Engineer: The target is the DUF222 domain-containing protein from Labedella endophytica.

Target sequence: MTPPGNQGEVHHVADYALIRVIFEGAGSAWWVTSASTREERIKRSFRIVLDELEQADSREAKSIPQLRTAASRQTRQQALDRIRELTKQLRAEMDAAGIPAAASAKIIMPKILNSAGRATTDGVEYGFSTAWSMTSSVAHGALTSVLQLSDRTQRSDMIMSNPDSVLAFTDPAGALLTLTRQSWHRYARATA

Starting minibinder: MESLTEEFERTIKRYPKKAEKNPDVAKDLLVALTVARFFSGSSFFDSPRARKTIKNVLSAKRR

Predicted starting complex, target first:
Amino acid sequence: MTPPGNQGEVHHVADYALIRVIFEGAGSAWWVTSASTREERIKRSFRIVLDELEQADSREAKSIPQLRTAASRQTRQQALDRIRELTKQLRAEMDAAGIPAAASAKIIMPKILNSAGRATTDGVEYGFSTAWSMTSSVAHGALTSVLQLSDRTQRSDMIMSNPDSVLAFTDPAGALLTLTRQSWHRYARATA
Amino acid sequence: MESLTEEFERTIKRYPKKAEKNPDVAKDLLVALTVARFFSGSSFFDSPRARKTIKNVLSAKRR
Repeated sequence: MTPPGNQGEVHHVADYALIRVIFEGAGSAWWVTSASTREERIKRSFRIVLDELEQADSREAKSIPQLRTAASRQTRQQALDRIRELTKQLRAEMDAAGIPAAASAKIIMPKILNSAGRATTDGVEYGFSTAWSMTSSVAHGALTSVLQLSDRTQRSDMIMSNPDSVLAFTDPAGALLTLTRQSWHRYARATA
Repeated sequence: MESLTEEFERTIKRYPKKAEKNPDVAKDLLVALTVARFFSGSSFFDSPRARKTIKNVLSAKRR
């Protein structure tokens, strides 16, 4: 059983981290499915897949030196080699299609979320980009706090002590999920 | 209760595996798999279907 005082702070951190994941995931899904042409949806998917390959490369490369056996290292090295082969082929296809090897979807997230905010039709103003930025700031501070809570070496008192601020994001997160579901339904019908 | 994850999975299951070699189907399936991964609990590349779909897209003529 964790100490009672730490559990309360971890719940607030987890709530903000969950809200941030919703903005990033639903925003990205909306971005891909809402593209005006099939070609653009495919191009946006390529950019997301490239980001995933780069993240997978980083995870594998960091984990291999930590593996205990040569067999495990060889298995993971083979996975890393396949990731790098796919990355090279994807970059070549993107170059041939005139798609810049752009930065990850995370770098363009403010533009994505602003576009989503303008696409809502329920008459409610949504600051998705602002909300995402605020939850990302909390998540970074919260991760630091979680890593150091048992050591009691720093305070994590500013945002985590205001639980009502999490509730301010549930309506915008719900609105974005609804927008994404509508966009997905239109896409799914078009490809069925 | 219906979730976005369940909706994405239903859509993906409707793609016939035989048609995945068709370049147009492979590209549409890639879009669907890319979107669905945001709501899955696993890495995109843990899925053999996702890896196969990427290879089918990359071996096809560009559109």

Analyst: Every structure and binding outcome here is a computed prediction, not a measurement.

Engineer: What is the net effect on binding of the binder edit K27L?

Analyst: A large predicted loss. Lys27, in the binder's third helix, lies against target Ile42, but with leucine no reliable complex emerges. The position may need a long side chain with a polar tip. The starting design remains the incumbent.

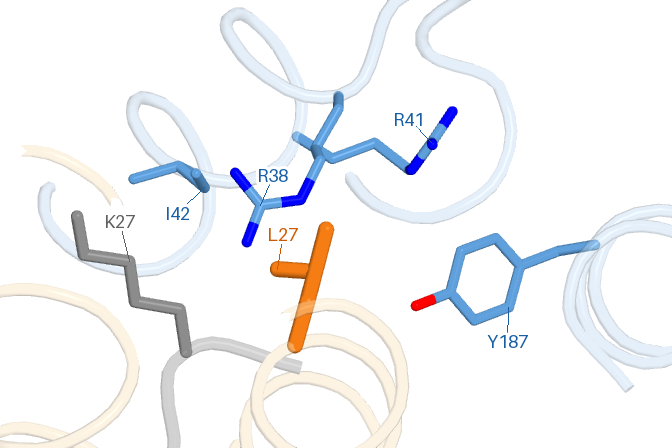
K27L near target Arg38 and Ile42, with the old side chain gray, the new one orange and target residues blue. The close-ups each come from a single predicted structure, whose polar contacts are dashed; only those that persist from model to model count as bonds in the text.

Engineer: Do K27E and T34V together favour binding or disfavour it?

Analyst: They favour it in the prediction, and both carry forward. Glu27 keeps the Ile42 contact and forms a salt bridge with target Arg38, while binder Asp24 loses its own. Val34, in the same helix, meets target Ser45 and Ile48 as threonine did. Charge pairing and a more hydrophobic surface are both plausible gains, but their shares can't be separated.

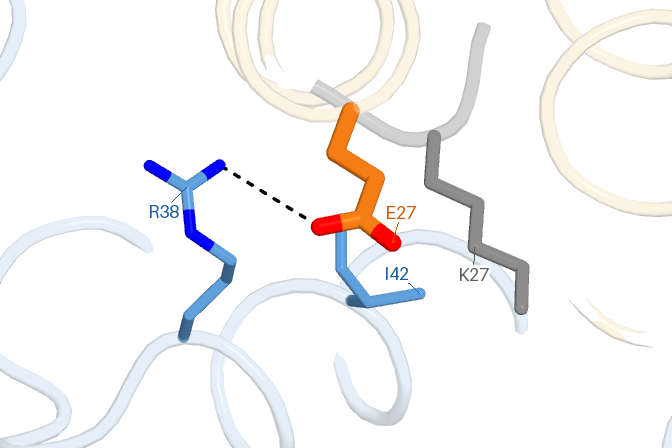
K27E with target Arg38 and Ile42.

Engineer: Does F45W with R62F improve binding, or is it a liability?

Analyst: It's a serious predicted liability. The incumbent's loop residue Phe45 rests on target Val49 and Leu53, and Arg62, in the fourth helix, on Ala96 and Ala97. The variant has no dependable placement. Tryptophan may be too bulky, though either edit could be responsible.

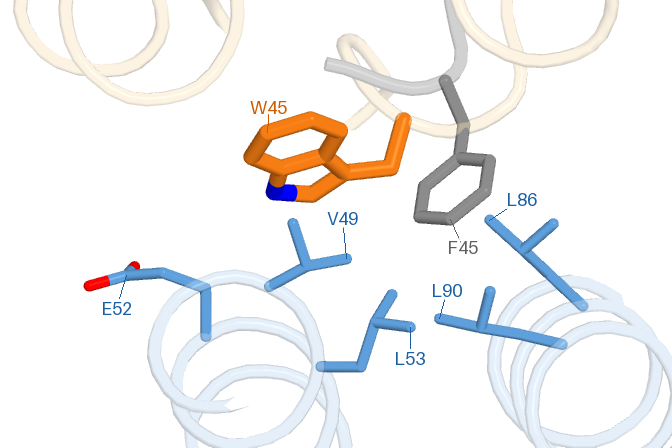
F45W amid target Val49, Leu53 and Leu86.

Engineer: After E7N and L30A, does the binder bind more or less avidly?

Analyst: Far less avidly, as modelled, with no convincing complex. Glu7, in the first helix, makes a salt bridge to target Arg181 and a hydrogen bond to His185. Leu30, in the third, touches target Ser45 and Phe46. Losing either the charge or the hydrophobic bulk could account for it.

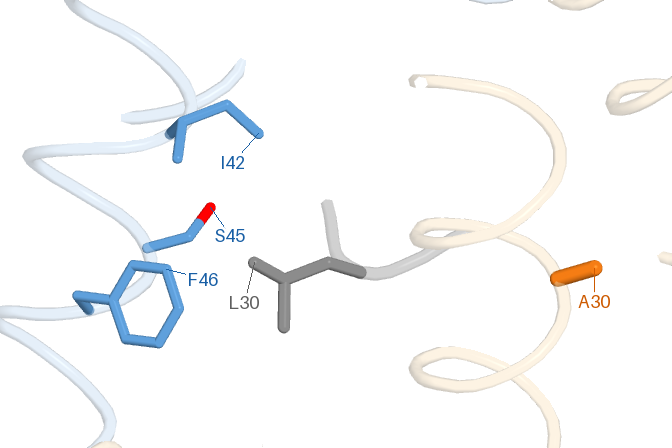
L30A superimposed near target Ile42, Ser45 and Phe46.

Engineer: What is the net effect of F8N and V57M?

Analyst: A steep computed loss, leaving the binder's position uncertain. Phe8, in the first helix, leans on target Trp184, and Val57, in the fourth, on target Phe46. Small, polar asparagine probably covers an aromatic ring poorly, but the longer methionine could also be at fault.

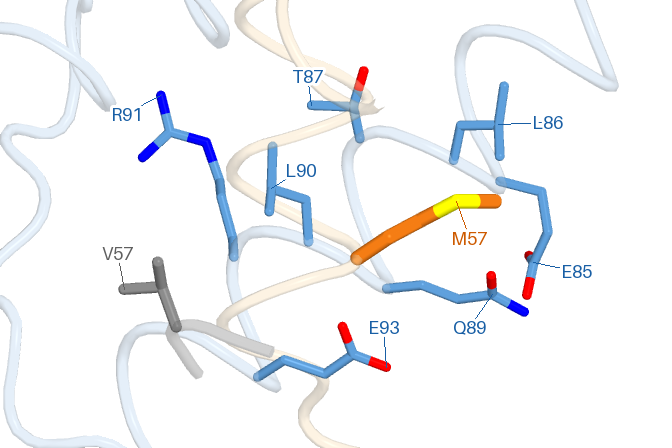
V57M superimposed near target Leu86, Leu90 and Glu93.

Engineer: Do V31Q and V34S favour binding or disfavour it?

Analyst: They strongly disfavour it in the prediction. Along the third helix, Val31 touches target Tyr187, and Val34 touches Ser45 and Ile48. Making both polar presumably weakens a hydrophobic face, and no trustworthy binding mode remains.

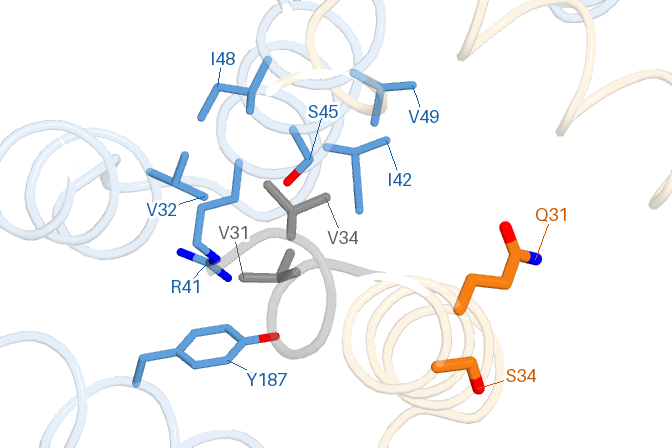
V31Q and V34S superimposed near target Ser45, Ile48 and Tyr187.

Engineer: Is F8I with L58E an improvement or a liability?

Analyst: A major liability, as computed, and the binder docks differently. Position 8 leaves target Trp184 for Val49 and Leu53. Leu58, in the fourth helix, lies against target Phe46, Glu93 and Met94, whereas Glu58 pairs with Arg181. Burying a charge near Glu93 may be unfavourable in the original arrangement. A new salt bridge needn't mean a better design.

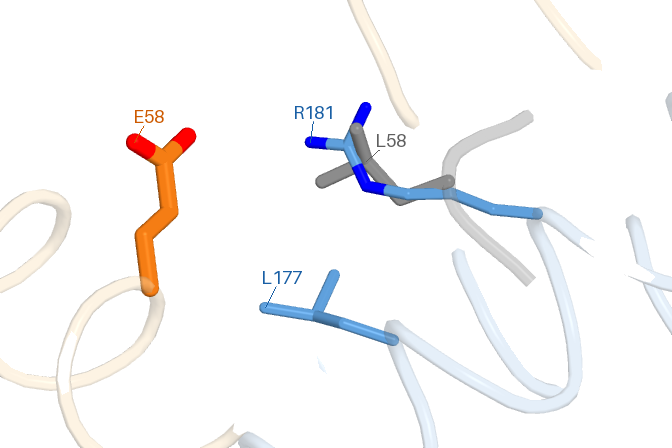
L58E near target Leu177 and Arg181, with the two designs superimposed.

Engineer: After L30I and V34A, is binding more or less avid?

Analyst: Much less avid, by prediction, with no settled pose. Leu30 and Val34 cover target Ser45, Phe46 and Ile48. Isoleucine branches closer to the backbone and alanine is smaller, so hydrophobicity without the matching shape seems insufficient.

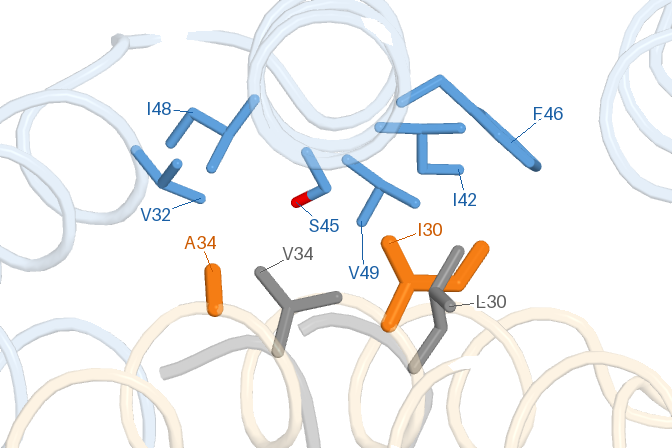
L30I and V34A near target Ser45, Phe46 and Ile48.

Engineer: What is the net effect of F8M?

Analyst: A net predicted gain, making this the incumbent. Met8 keeps the contact with target Trp184, which binder Leu4 and Val35 now touch too, and the backbone of binder Glu2 hydrogen-bonds to target Arg181. Some contacts go, including binder Asp28's hydrogen bond to target Tyr187. Flexible methionine may let its neighbours settle around the tryptophan.

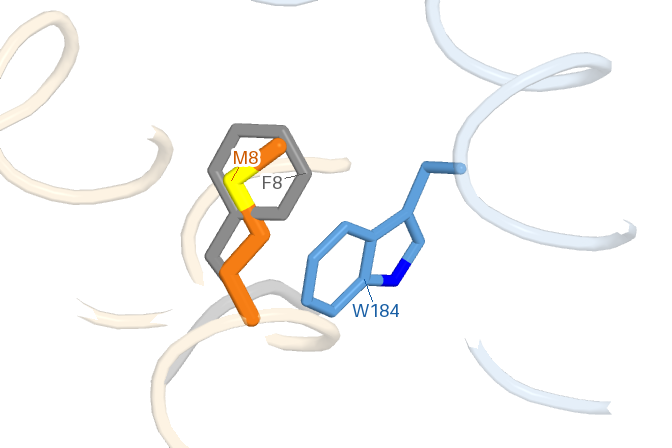
F8M with target Trp184.

Engineer: Does K61M favour binding or disfavour it?

Analyst: It's predicted to disfavour it sharply. Lys61, late in the fourth helix, touches target Ala97, and with methionine the complex is no longer well defined. The two are similar in length, so the positive charge probably matters.

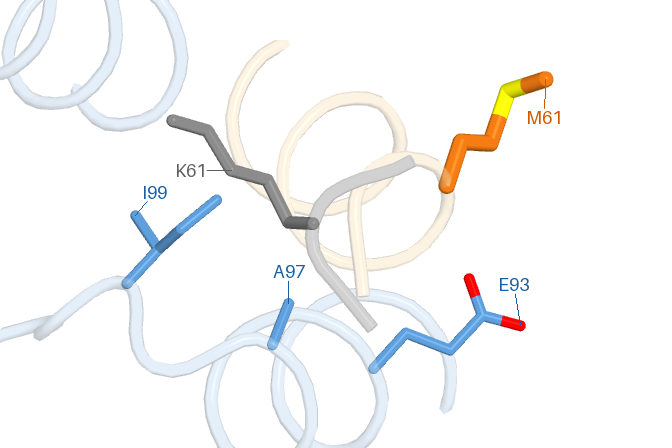
K61M superimposed near target Glu93, Ala97 and Ile99.

Engineer: Does E27D improve binding, or is it a liability?

Analyst: It's a severe liability in the model, which can't place the binder with confidence. Glu27 both touches target Ile42 and pairs with Arg38. Aspartate keeps the charge but is a carbon shorter, perhaps too short to do both.

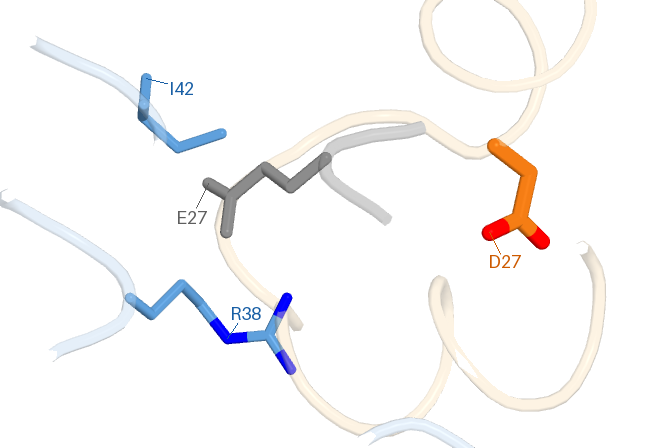
E27D superimposed near target Arg38 and Ile42.

Engineer: After F39I and F44R, does it bind more or less avidly?

Analyst: Far less avidly, the prediction suggests, and without a credible complex. Phe39, in the third helix, only grazes target Gly25, Ala26, Ala29 and Leu177. Loop residue Phe44 sits against target Val49, its backbone hydrogen-bonded to Glu52. Both aromatic rings go at once, so this variant can't show which matters.

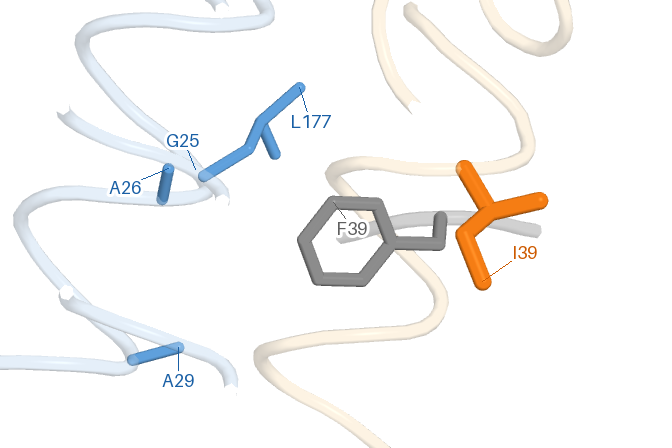
F39I near target Gly25, Ala26, Ala29 and Leu177.

Engineer: What is the net effect of F44R alone?

Analyst: A large computed loss, again with no clear placement. This edit is damaging by itself, which leaves F39I unjudged. Arginine could in principle pair with target Glu52, but phenylalanine's nonpolar contact with Val49 appears more valuable.

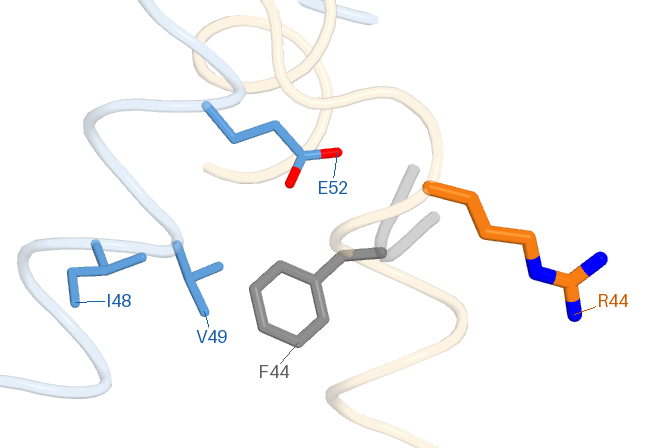
F44R superimposed near target Ile48, Val49 and Glu52.

Engineer: Do V35I and F45L favour binding or disfavour it?

Analyst: They heavily disfavour it, as modelled. In the third helix, Ile35 keeps valine's contacts with target Ala29 and Val32 but loses Trp184. Leu45 keeps target Leu53 but loses Val49. Binder Val31 gains a contact with target Val32, evidently not enough. Even conservative swaps seem to disturb this close fit.

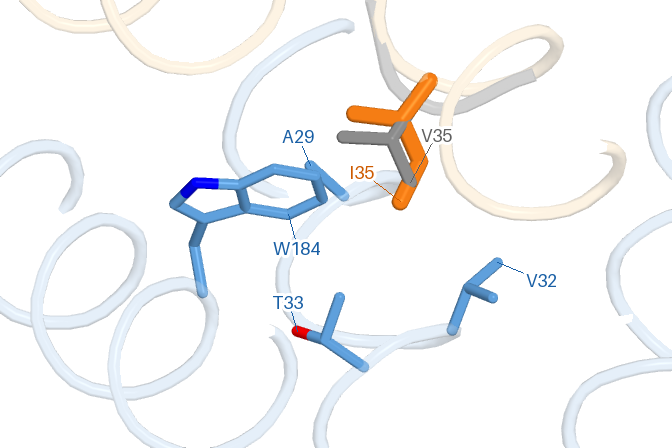
V35I near target Ala29, Val32 and Trp184.

Engineer: Does E2M with L58Q improve binding, or is it a liability?

Analyst: It's a substantial predicted liability, and the pose changes. Glu2, near the binder's N-terminus, hydrogen-bonds through its backbone to target Arg181, and Leu58 meets Phe46, Glu93 and Met94. Neither replacement holds a lasting contact. Both variants with a polar residue at 58 dock differently, hinting that leucine anchors this end, though each carries a second edit.

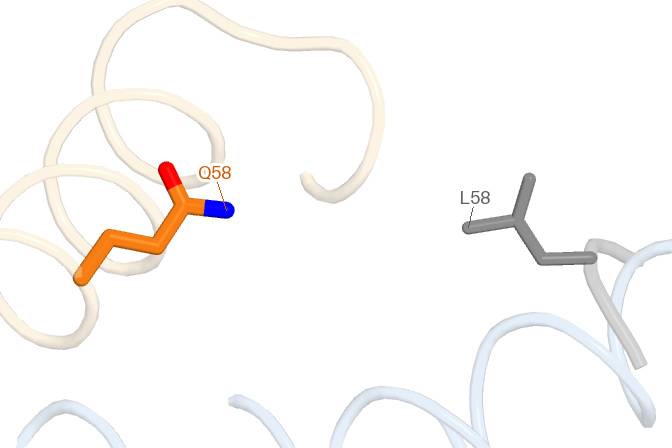
L58Q with the two designs superimposed and no target residue close enough to draw.

Engineer: After L4Y and T11I, is binding more or less avid?

Analyst: Much less avid in the prediction, with no reliable docking. In the first helix, Leu4 touches target Arg181 and Trp184, and Thr11 also touches Trp184. Both replacements are larger, so crowding is a possible cause.

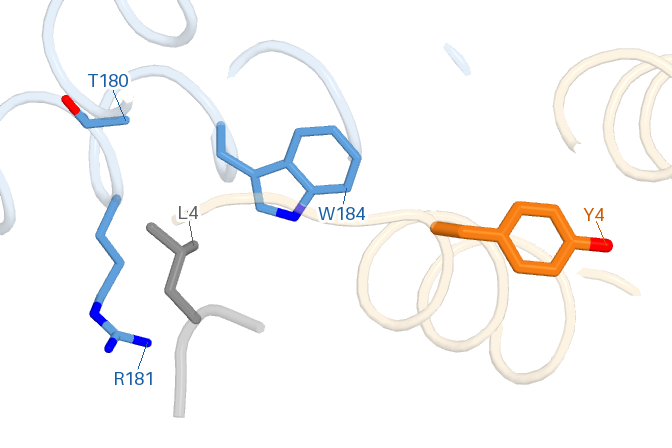
L4Y superimposed near target Thr180, Arg181 and Trp184.

Engineer: What is the net effect of E27G and F44Y?

Analyst: A heavy predicted loss, and the arrangement becomes uncertain. Glycine removes the side chain that meets target Arg38 and Ile42, and tends to loosen helices. Tyrosine adds a hydroxyl to the ring beside target Val49. Given the sensitivity of position 27, E27G could suffice, but F44Y isn't cleared.

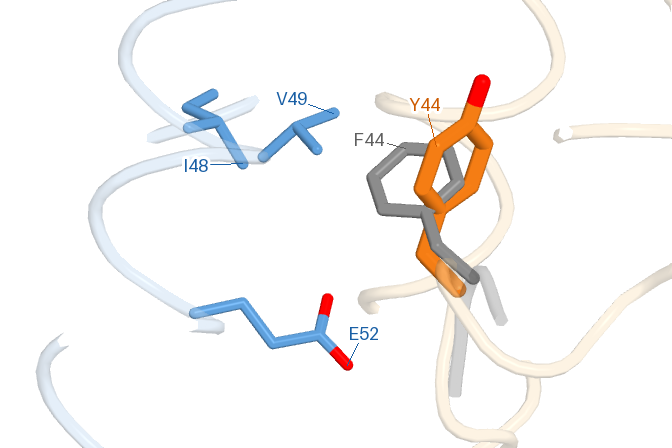
F44Y near target Ile48, Val49 and Glu52.

Engineer: Do F38L and K61R favour binding or disfavour it?

Analyst: They favour it, as computed, and both are kept. In the third helix, Leu38 retains phenylalanine's contacts with target Ser28 and Ile48 and trades Gly25 for Ala29, which binder Phe39 now meets as well. Arg61 still touches target Ala97, reaches Ile42 and forms a salt bridge with Glu39. A closer fit and the added charge pair may both help, but neither edit is isolated.

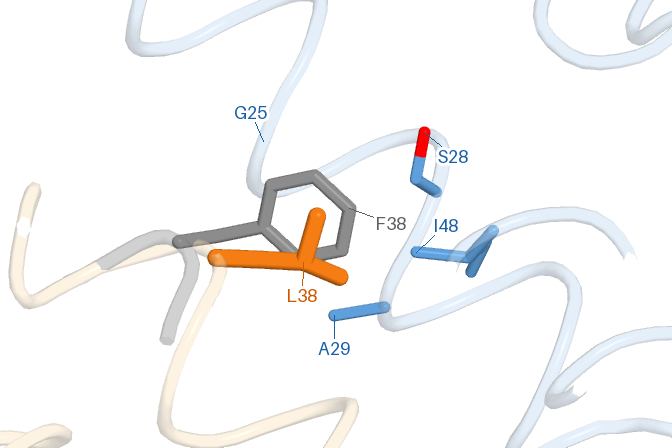
F38L near target Gly25, Ser28, Ala29 and Ile48.

Engineer: Which design is best overall?

Analyst: This incumbent, carrying F8M, K27E, T34V, F38L and K61R. Its modelled interface is confident, and its predicted binding far exceeds the starting design's.

Final sequence: MESLTEEMERTIKRYPKKAEKNPDVAEDLLVALVVARLFSGSSFFDSPRARKTIKNVLSARRR

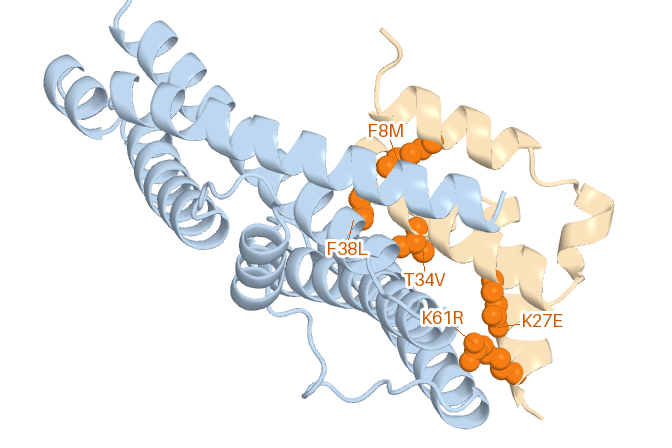
The whole final complex, with the target pale blue, the binder pale orange and side chains that differ from the start as orange spheres.

Engineer: What does this target want from a binder?

Analyst: The predictions favour closely fitted hydrophobic side chains flanked by long charged ones. Binder Leu4, Met8, Thr11 and Val35 surround target Trp184. Leu30, Val31, Val34 and Leu38 form the third helix's nonpolar face. Phe44 and Phe45 cover target Val49, while Val57 and Leu58 meet target Phe46.

For charges, they favour binder Glu27 and Asp28 at target Arg38, binder Glu7 at target Arg181, and binder Arg61 at target Glu39.

The clearest things to avoid, from single edits, are leucine or aspartate at binder position 27, arginine at 44 and methionine at 61. Paired edits also argue, less directly, against polar residues on the hydrophobic face, extra bulk around target Trp184, and reshaping binder positions 30, 35 and 45.